The target is ribosomal protein S6 from Pneumocystis.

Target sequence: MVLYELLCITKTDLKIKSLRELAKTSGSTIINKGGIIRRFEDWGNLILPKKKKKQQIHHEGRHWTMLFDSNPQAQLEINKILRLDPRVIHHSIIKLGSKLHEISEKSN

Starting antibody Fv, numbered sequentially along each chain: VH: QVQLVQSGAEVKKPGASVKVSCKASGYTYTRDTIHWVRQAPGQGLEWMGRILFRFNDLKYAPRLQDRVTMTRDTSTSTVYMELSSLRSEDTAVYYCARYDYLNEDYWGQGTTVTVSS VL: DVVMTQSPLSLPVTLGQPASISCKSSQSLENFFGFNTLNWFQQRPGQSPRRLIYEGSKRDSGVPDRFSGSGSGTDFTLKISRVEAEDVGVYYCMQSLQAVATFGQGTRLEIK

Co-folded model of the target and the binder:
């Protein structure tokens, strides 16, 4: 079991049910593969850096995170699902290690 | 062991500025949110703002937005809160705090700032 | 934006008796995950605040089980099942929706 953090940035005009369904799918994928969801965080609408993509510039995105423990295959499956979801502007999954202290020191 | 250690007490005159530091011990500020909270004598807690390191985002309480600046120095694991154009009502204890990551909270010891003529 | 209102503001309690503190918000504190972004803090005399409860009802580590939180949306309650001498202090609710914060006015708990 490895500790990961999913960052997901979605369009800001989504209905709350749609955001909940996306988060539920992400969490269920991990749980169904024997993982553990530690926490979801809603960071709200934050301004995105300019020129993230030449053709599509979003001014803001809804930032939310999921902290979870899983095997590498489960997190790869989440990656695939989110890459194909048109509601997602950007996502990333970061390996955070095995302890909070290590995570705090490494997350630079 | 994680600690947040703040700079010492300050006495200032109206119109001056104060800069309070908050140094992390036992970890570095990299993915955390550091909040600043103040408490005037005999009063409740007032949220002043926060630095969200994860996304390089700053948010200030609207009442203080024109006078507060929060910065960091990653090389020393220190964050700063600067309040300008001080008034007597800014007399308070100023706290830095972390209370939103992995369900464990840490508060600095507080810094007393007294604004008097 | 979000207004947090506590009641009562002063709460004298007999040792060993229960205590209850109400916190109301001007808007729902549920995030889109359905979690209540409501926290309870205790500040003992002369000390920094300490979190007791997060997500409306979850106790922080090291918090005695006589403390419990309940409620959802806009109405929240902190309960102490049997007040002890060390519980004297001021209790604050705090909303943390979307990574900002607002405190209630505080409730001063005293032993009568």
């Amino acid at each position: 079991m490895v500790l990961y953090e999913l960052l997901c940035i979605t369009k800001t005009d989504l209905k709350i049910k749609s955001l909940r369904e996306l988060a539920k799918t992400s969490g269920s994928t991990i749980i169904n593969k024997g993982g553990i969801i530690r926490r979801f965080e809603d960071w709200g609408n934050l301004i995105l850096p300019k020129k993230k993509k030449k053709q599509q510039i979003h001014h803001e995105g809804r930032h939310w995170t999921m902290l979870f423990d899983s095997n590498p295959q489960a997190q790869l499956e989440i990656n695939k699902i989110l890459r194909l979801d048109p509601r997602v502007i950007h996502h990333s999954i970061i390996k955070l290690g095995s302890k909070l202290h290590e995570i705090s020191e490494k997350s630079n | 062991q994680v600690q947040l250690v703040q700079s010492g007490a300050e006495v200032k005159k109206p119109g001056a500025s104060v800069k309070v530091s908050c140094k992390a011990s036992g970890y570095t500020y990299t993915r955390d949110t550091i909040h600043w909270v103040r408490q005037a004598p005999g009063q409740g807690l007032e949220w002043m703002g926060r630095i969200l390191f994860r996304f390089n985002d700053l948010k200030y309480a609207p009442r203080l937005q024109d006078r507060v600046t929060m910065t960091r120095d990653t090389s020393t694991s220190t964050v700063y809160m600067e309040l300008s154009s001080l008034r007597s009502e800014d007399t308070a204890v100023y706290y830095c705090a972390r209370y939103d990551y992995l369900n464990e909270d840490y508060w600095g010891q507080g810094t007393t700032v007294t604004v008097s003529s | 934006d979000v207004v947090m209102t506590q009641s009562p503001l002063s709460l004298p309690v007999t040792l060993g008796q229960p205590a209850s503190i109400s916190c109301k918000s001007s808007q729902s504190l549920e995030n889109f995950f359905g979690f209540n972004t409501l926290n309870w803090f205790q500040q003992r005399p002369g000390q920094s605040p300490r979190r007791l409860i997060y997500e409306g009802s979850k106790r922080d580590s090291g918090v005695p089980d006589r403390f419990s939180g309940s409620g959802s949306g806009t109405d929240f309650t902190l309960k102490i099942s049997r007040v002890e001498a060390e519980d004297v202090g001021v209790y604050y609710c705090m909303q943390s929706l979307q990574a900002v914060a607002t405190f209630g006015q505080g409730t001063r708990l005293e032993i009568k």

All structures and binding outcomes described here are predicted; none has been measured.

## Variant 1

Glutamate replaces heavy-chain Thr30, which has no stable contact, while leucine replaces light-chain Phe32 and glutamate light-chain Phe33. The phenylalanines cover a target patch including Leu19, Ala23, Phe40 and Trp64. The variant is predicted to bind far more weakly than the starting design, which remains the template. No reliable pose emerges. A charge on this largely nonpolar patch may be costly, but no substitution is tested alone.

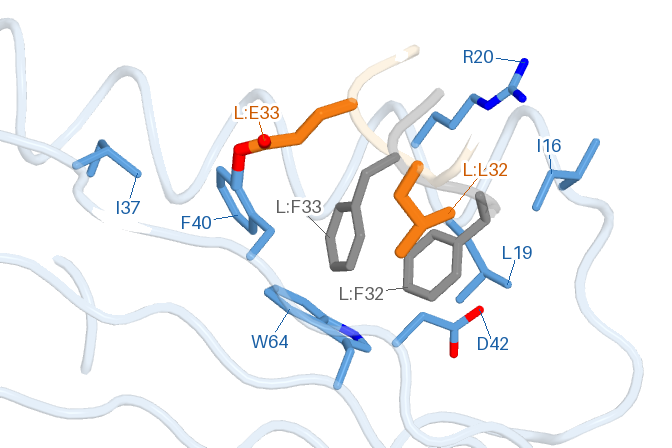
Leucine and glutamate in place of light-chain Phe32 and Phe33 near target Phe40 and Trp64, with old side chains gray, new ones orange and target residues blue. Only one of the repeated predictions is pictured each time, with dashes for its possible hydrogen bonds; the text follows the consensus of the predictions, so the two can differ.

## Variant 2

The heavy chain takes glutamine in place of Tyr27 and tyrosine in place of both Arg31 and Phe55. Tyr27 has no lasting contact, Arg31 forms a salt bridge with target Glu5, and Phe55 lies against target Leu7, Trp43, Leu46 and His63. The combination underperforms in silico and cannot be placed with confidence. Losing the charge pair or burying a hydroxyl could be responsible.

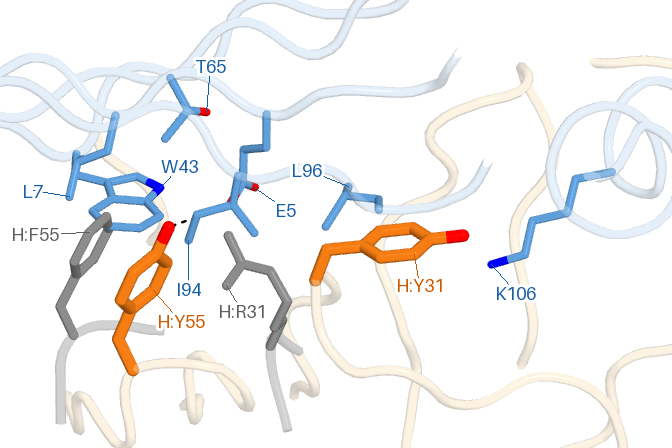
Tyrosines in place of heavy-chain Arg31 and Phe55, near target Glu5, Leu7 and Trp43.

## Variant 3

Methionine replaces light-chain Phe33, which touches target Ala23, Phe40, Glu41, Asp42 and Trp64. This design is predicted to bind more tightly and becomes the template. In a shifted pose, methionine meets target Ala23, Lys24 and Phe40, and light-chain Phe32 also reaches target Ala23. A flexible nonpolar side chain may fit better between the target's helix and strand.

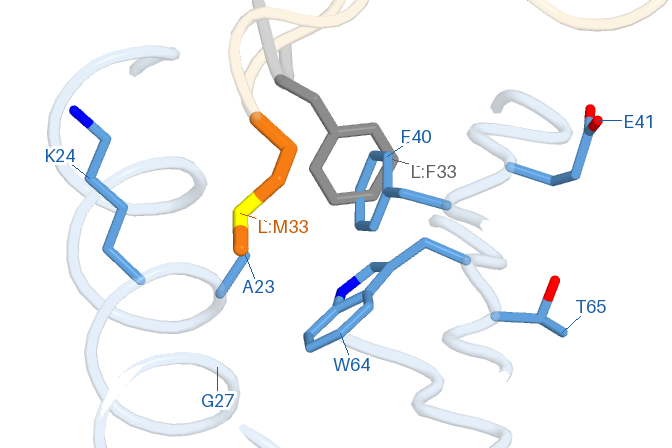
Methionine in place of light-chain Phe33, near target Ala23, Lys24 and Phe40.

## Variant 4

Glycine stands in place of heavy-chain Asn103, a CDR-H3 residue without a persistent target partner. The substitution is predicted to be harmful and is set aside. Glycine has no partner either, so the contacts leave this unexplained.

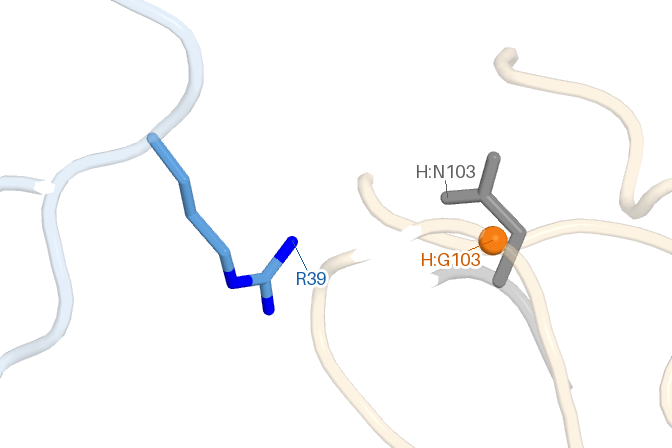
Glycine in place of heavy-chain Asn103, near target Arg39.

## Variant 5

Asparagine replaces heavy-chain Leu52 and serine heavy-chain Asp57, which touch target Trp43 and Leu46, respectively. Another asparagine replaces light-chain Phe32, whose target partners include Leu19, Phe40 and Trp64. Predicted binding is much weaker, with no dependable pose. Small polar side chains probably cover these hydrophobic surfaces poorly.

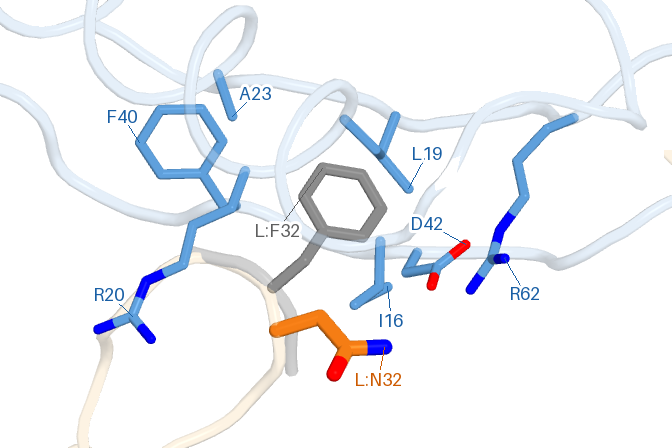
Asparagine in place of light-chain Phe32, near target Leu19, Ala23 and Phe40.

## Variant 6

The heavy chain receives tryptophan in place of Tyr99, phenylalanine in place of Leu102 and glycine in place of Asn103. Of these, only Leu102 consistently touches the target, at Leu67 and Leu100. The variant outperforms the template in silico, and all three substitutions are carried forward.

The pose moves, and heavy-chain Phe102 meets target Leu3, Leu67 and Ile103. Heavy-chain Tyr101 gains hydrogen bonds to target Arg39 and Glu41, and light-chain Asn36 a backbone hydrogen bond to the same arginine. The larger ring plausibly suits the aliphatic patch, although the tryptophan and glycine may contribute indirectly.

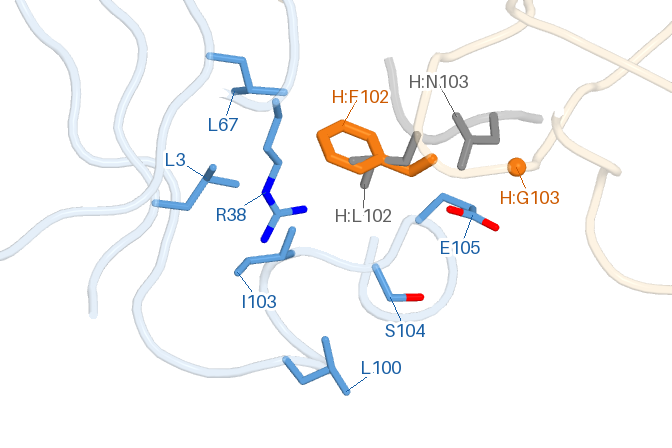
Phenylalanine and glycine in place of heavy-chain Leu102 and Asn103, near target Leu3, Leu67 and Ile103.

## Variant 7

Serines replace heavy-chain Asp100 and Glu104, which make little or no contact, and leucine replaces heavy-chain Tyr101, the hydrogen-bonding partner of target Arg39 and Glu41. The result is predicted to bind more weakly. Leucine still rests against target Arg39 but cannot form those bonds, a likely contributor. Heavy-chain Phe102 also loses target Leu3.

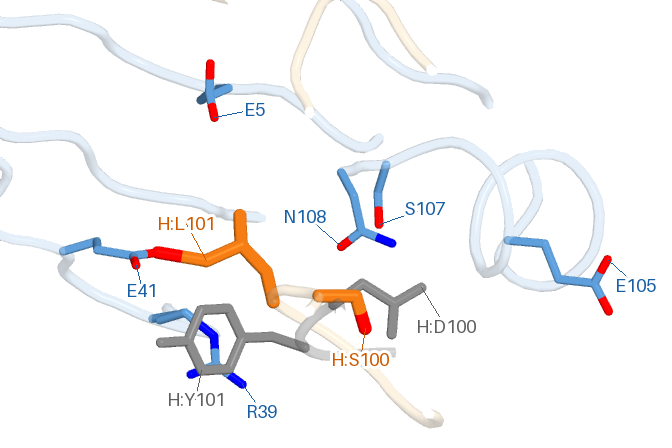
Serine and leucine in place of heavy-chain Asp100 and Tyr101, near target Arg39 and Glu41.

## Variant 8

Glutamine takes the place of light-chain Asn36, which has a backbone hydrogen bond to target Arg39. In silico, the variant underperforms by a wide margin. Glutamine makes no stable contact, heavy-chain Tyr101 loses its bond to target Arg39, and light-chain Phe35 leaves target Arg38. The extra methylene may disturb how this template holds the arginine.

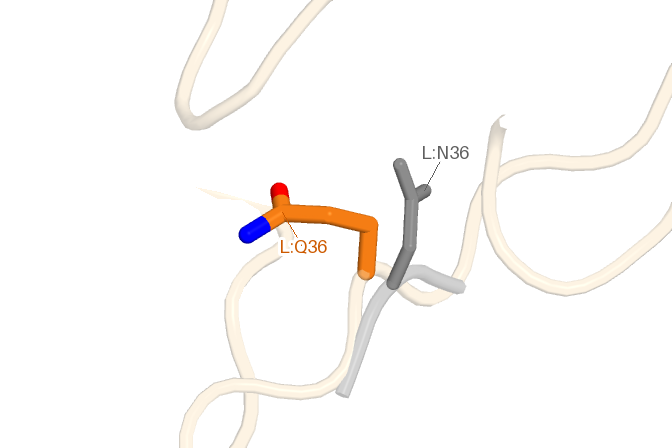
Glutamine in place of light-chain Asn36, with no target residue near enough to draw.

## Variant 9

Leucine replaces light-chain Met33, which lies against target Arg20, Ala23, Lys24 and Phe40. Weaker binding is predicted. As the pose shifts, leucine contacts target Phe40, Glu41 and Asp42 but not the helix. Some contacts form elsewhere, while hydrogen bonds to target Arg39 and Phe40 disappear. A shorter, branched side chain seems less able to span helix and strand.

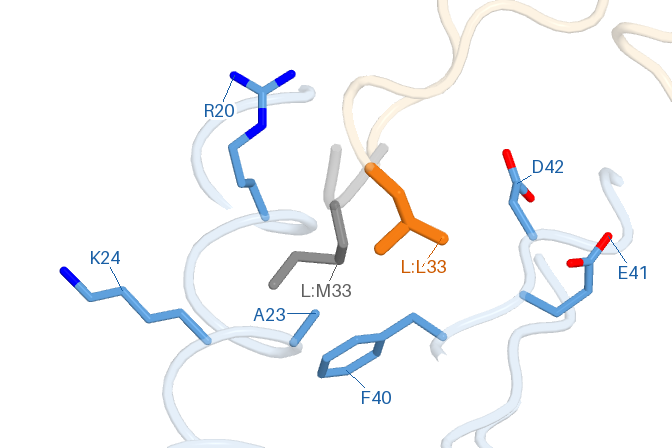
Leucine in place of light-chain Met33, near target Ala23, Phe40 and Asp42.

## Variant 10

Arginine replaces heavy-chain Gly103, which has no regular partner, and aspartates replace light-chain Asn36 and Thr37, which respectively bond to and graze target Arg39. Together they are predicted to be very harmful. None of the new residues engages the target in the altered pose, and heavy-chain Tyr101 loses its bonds to target Arg39 and Glu41. Placing acids near an arginine apparently does not ensure a salt bridge.

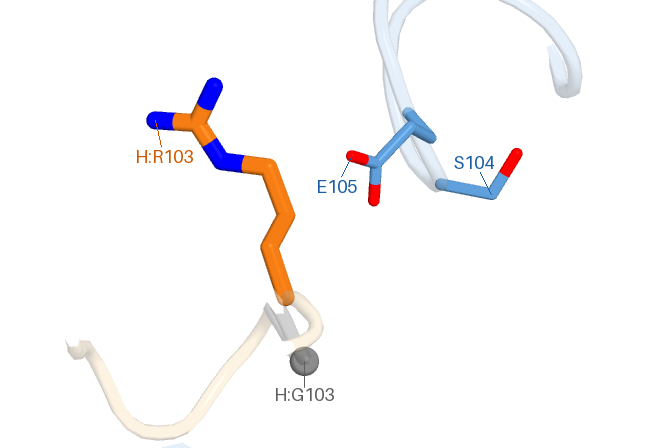
Arginine in place of heavy-chain Gly103, near target Ser104 and Glu105.

## Variant 11

Histidines replace heavy-chain Arg31, which pairs with target Glu5, and heavy-chain Glu104, which brushes target Glu105. Serine replaces light-chain Met33, which spans the target's helix and Phe40. The design is predicted to bind far more weakly. The pose changes, neither histidine holds a contact, serine keeps only target Phe40, and hydrogen bonds elsewhere break. Lost packing and the lost salt bridge may both matter.

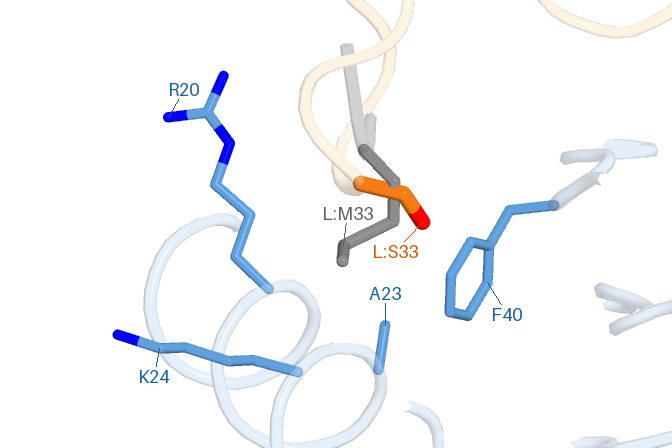
Serine in place of light-chain Met33, near target Ala23, Lys24 and Phe40.

## Variant 12

Serine and leucine replace heavy-chain Glu104 and Asp105, which have at most a glancing contact. Leucine also replaces light-chain Phe32, which touches target Leu19, Ala23, Phe40, Asp42 and Trp64 and has a backbone hydrogen bond to target Arg20. Tighter binding is predicted, making this the template.

Light-chain Leu32 retains most of that packing, suggesting that a ring is unnecessary here. In the new pose, heavy-chain Tyr101 trades its earlier bonds to target Arg39 and Glu41 for one to target Glu5. Heavy-chain Asp100 gains a backbone hydrogen bond to target Arg39, and heavy-chain Tyr29 reaches target Ile103. Removing negative charge near target Glu105 may help, but the three effects cannot be separated.

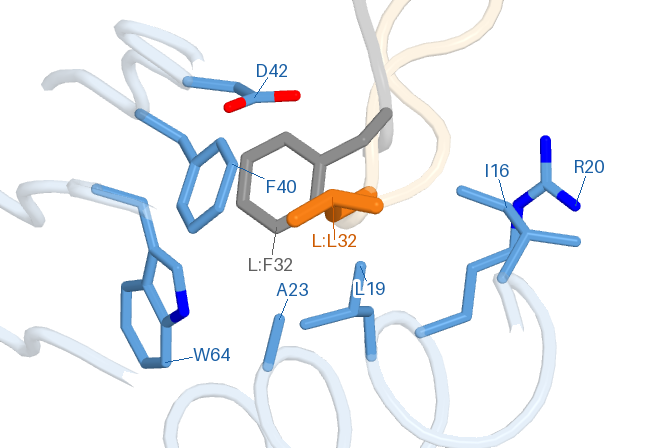
Leucine in place of light-chain Phe32, near target Leu19, Phe40 and Trp64.

## Variant 13

Tyrosine replaces heavy-chain Phe102, which sits against target Leu3, Leu67 and Leu100, and lysine replaces heavy-chain Ser104, which grazes target Lys106. Glutamine replaces light-chain Asn36, now without a stable contact. The set is predicted to be harmless but brings no gain, so the template stands. Tyrosine keeps only target Leu67 in a shifted pose. Glutamine is perhaps tolerated because the asparagine no longer holds target Arg39.

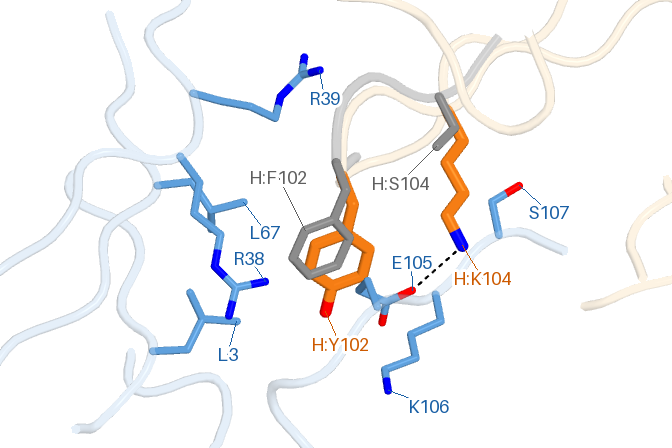
Tyrosine and lysine in place of heavy-chain Phe102 and Ser104, near target Leu67 and Glu105.

## Variant 14

Aspartate replaces heavy-chain Tyr29, which touches target Leu100 and Ile103, and serine replaces heavy-chain Thr33, which skims target Trp43. Alanine replaces light-chain Met33, now against target Ala23, Gly27 and Phe40. This variant underperforms in silico. Aspartate and serine hold no contacts, and alanine reaches only target Phe40. New backbone hydrogen bonds to target Arg20 apparently fail to offset the lost packing.

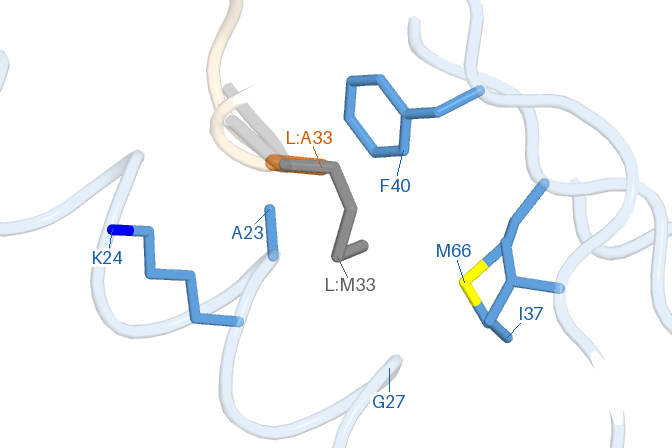
Alanine in place of light-chain Met33, near target Ala23, Gly27 and Phe40.

## Variant 15

The heavy chain carries aspartate in place of Tyr29, leucine in place of Phe53 and phenylalanine in place of Trp99. The tyrosine contacts target Leu100 and Ile103, whereas the others scarcely engage the target, if at all. Predicted binding is essentially unchanged, and the template is retained. None of the new residues makes a lasting contact; heavy-chain Leu52 gains target Leu46, while heavy-chain Phe102 loses target Leu100. Heavy-chain Tyr29 thus appears dispensable, which suggests that the light-chain alanine contributes to the decline in variant 14.

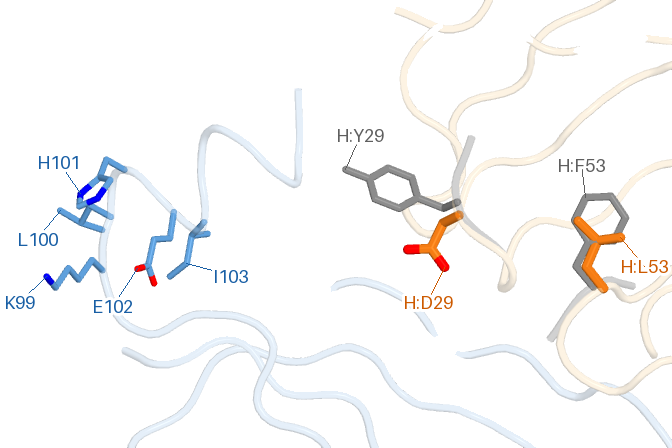
Aspartate and leucine in place of heavy-chain Tyr29 and Phe53, near target Leu100 and Ile103.

## What the predictions favor

Variant 12 is the best design overall, with a confidently modelled interface and far tighter predicted binding than the start. It carries heavy-chain Trp99, Phe102, Gly103, Ser104 and Leu105, with light-chain Leu32 and Met33.

Final sequence: VH: QVQLVQSGAEVKKPGASVKVSCKASGYTYTRDTIHWVRQAPGQGLEWMGRILFRFNDLKYAPRLQDRVTMTRDTSTSTVYMELSSLRSEDTAVYYCARWDYFGSLYWGQGTTVTVSS VL: DVVMTQSPLSLPVTLGQPASISCKSSQSLENLMGFNTLNWFQQRPGQSPRRLIYEGSKRDSGVPDRFSGSGSGTDFTLKISRVEAEDVGVYYCMQSLQAVATFGQGTRLEIK

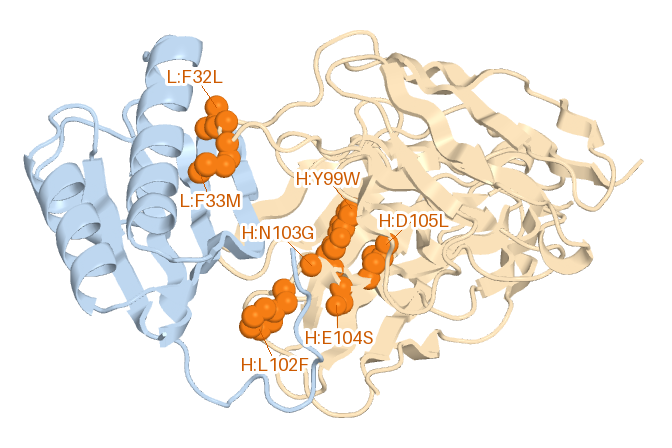
The final complex, with the target pale blue, the binder pale orange and substituted side chains as orange spheres.

The predictions favor nonpolar coverage of three target surfaces. Around target Ala23, Phe40 and Trp64, light-chain position 32 accepts leucine or phenylalanine, while position 33 prefers flexible methionine to either. Around target Trp43 and Leu46, heavy-chain Leu52 and Phe55 persist throughout. At target Leu3, Leu67 and Leu100, an aromatic residue at heavy-chain position 102 appears suitable, though it is never tested alone.

The favored polar contacts center on target Glu5, held by a salt bridge from heavy-chain Arg54 and a hydrogen bond from heavy-chain Tyr101, and on target Arg39, held by backbone hydrogen bonds from heavy-chain Asp100 and Tyr101. Largely on the evidence of combined substitutions, the predictions disfavor small, polar or charged residues at light-chain positions 32 and 33, along with changes that break the bonds to target Arg39 without supplying others.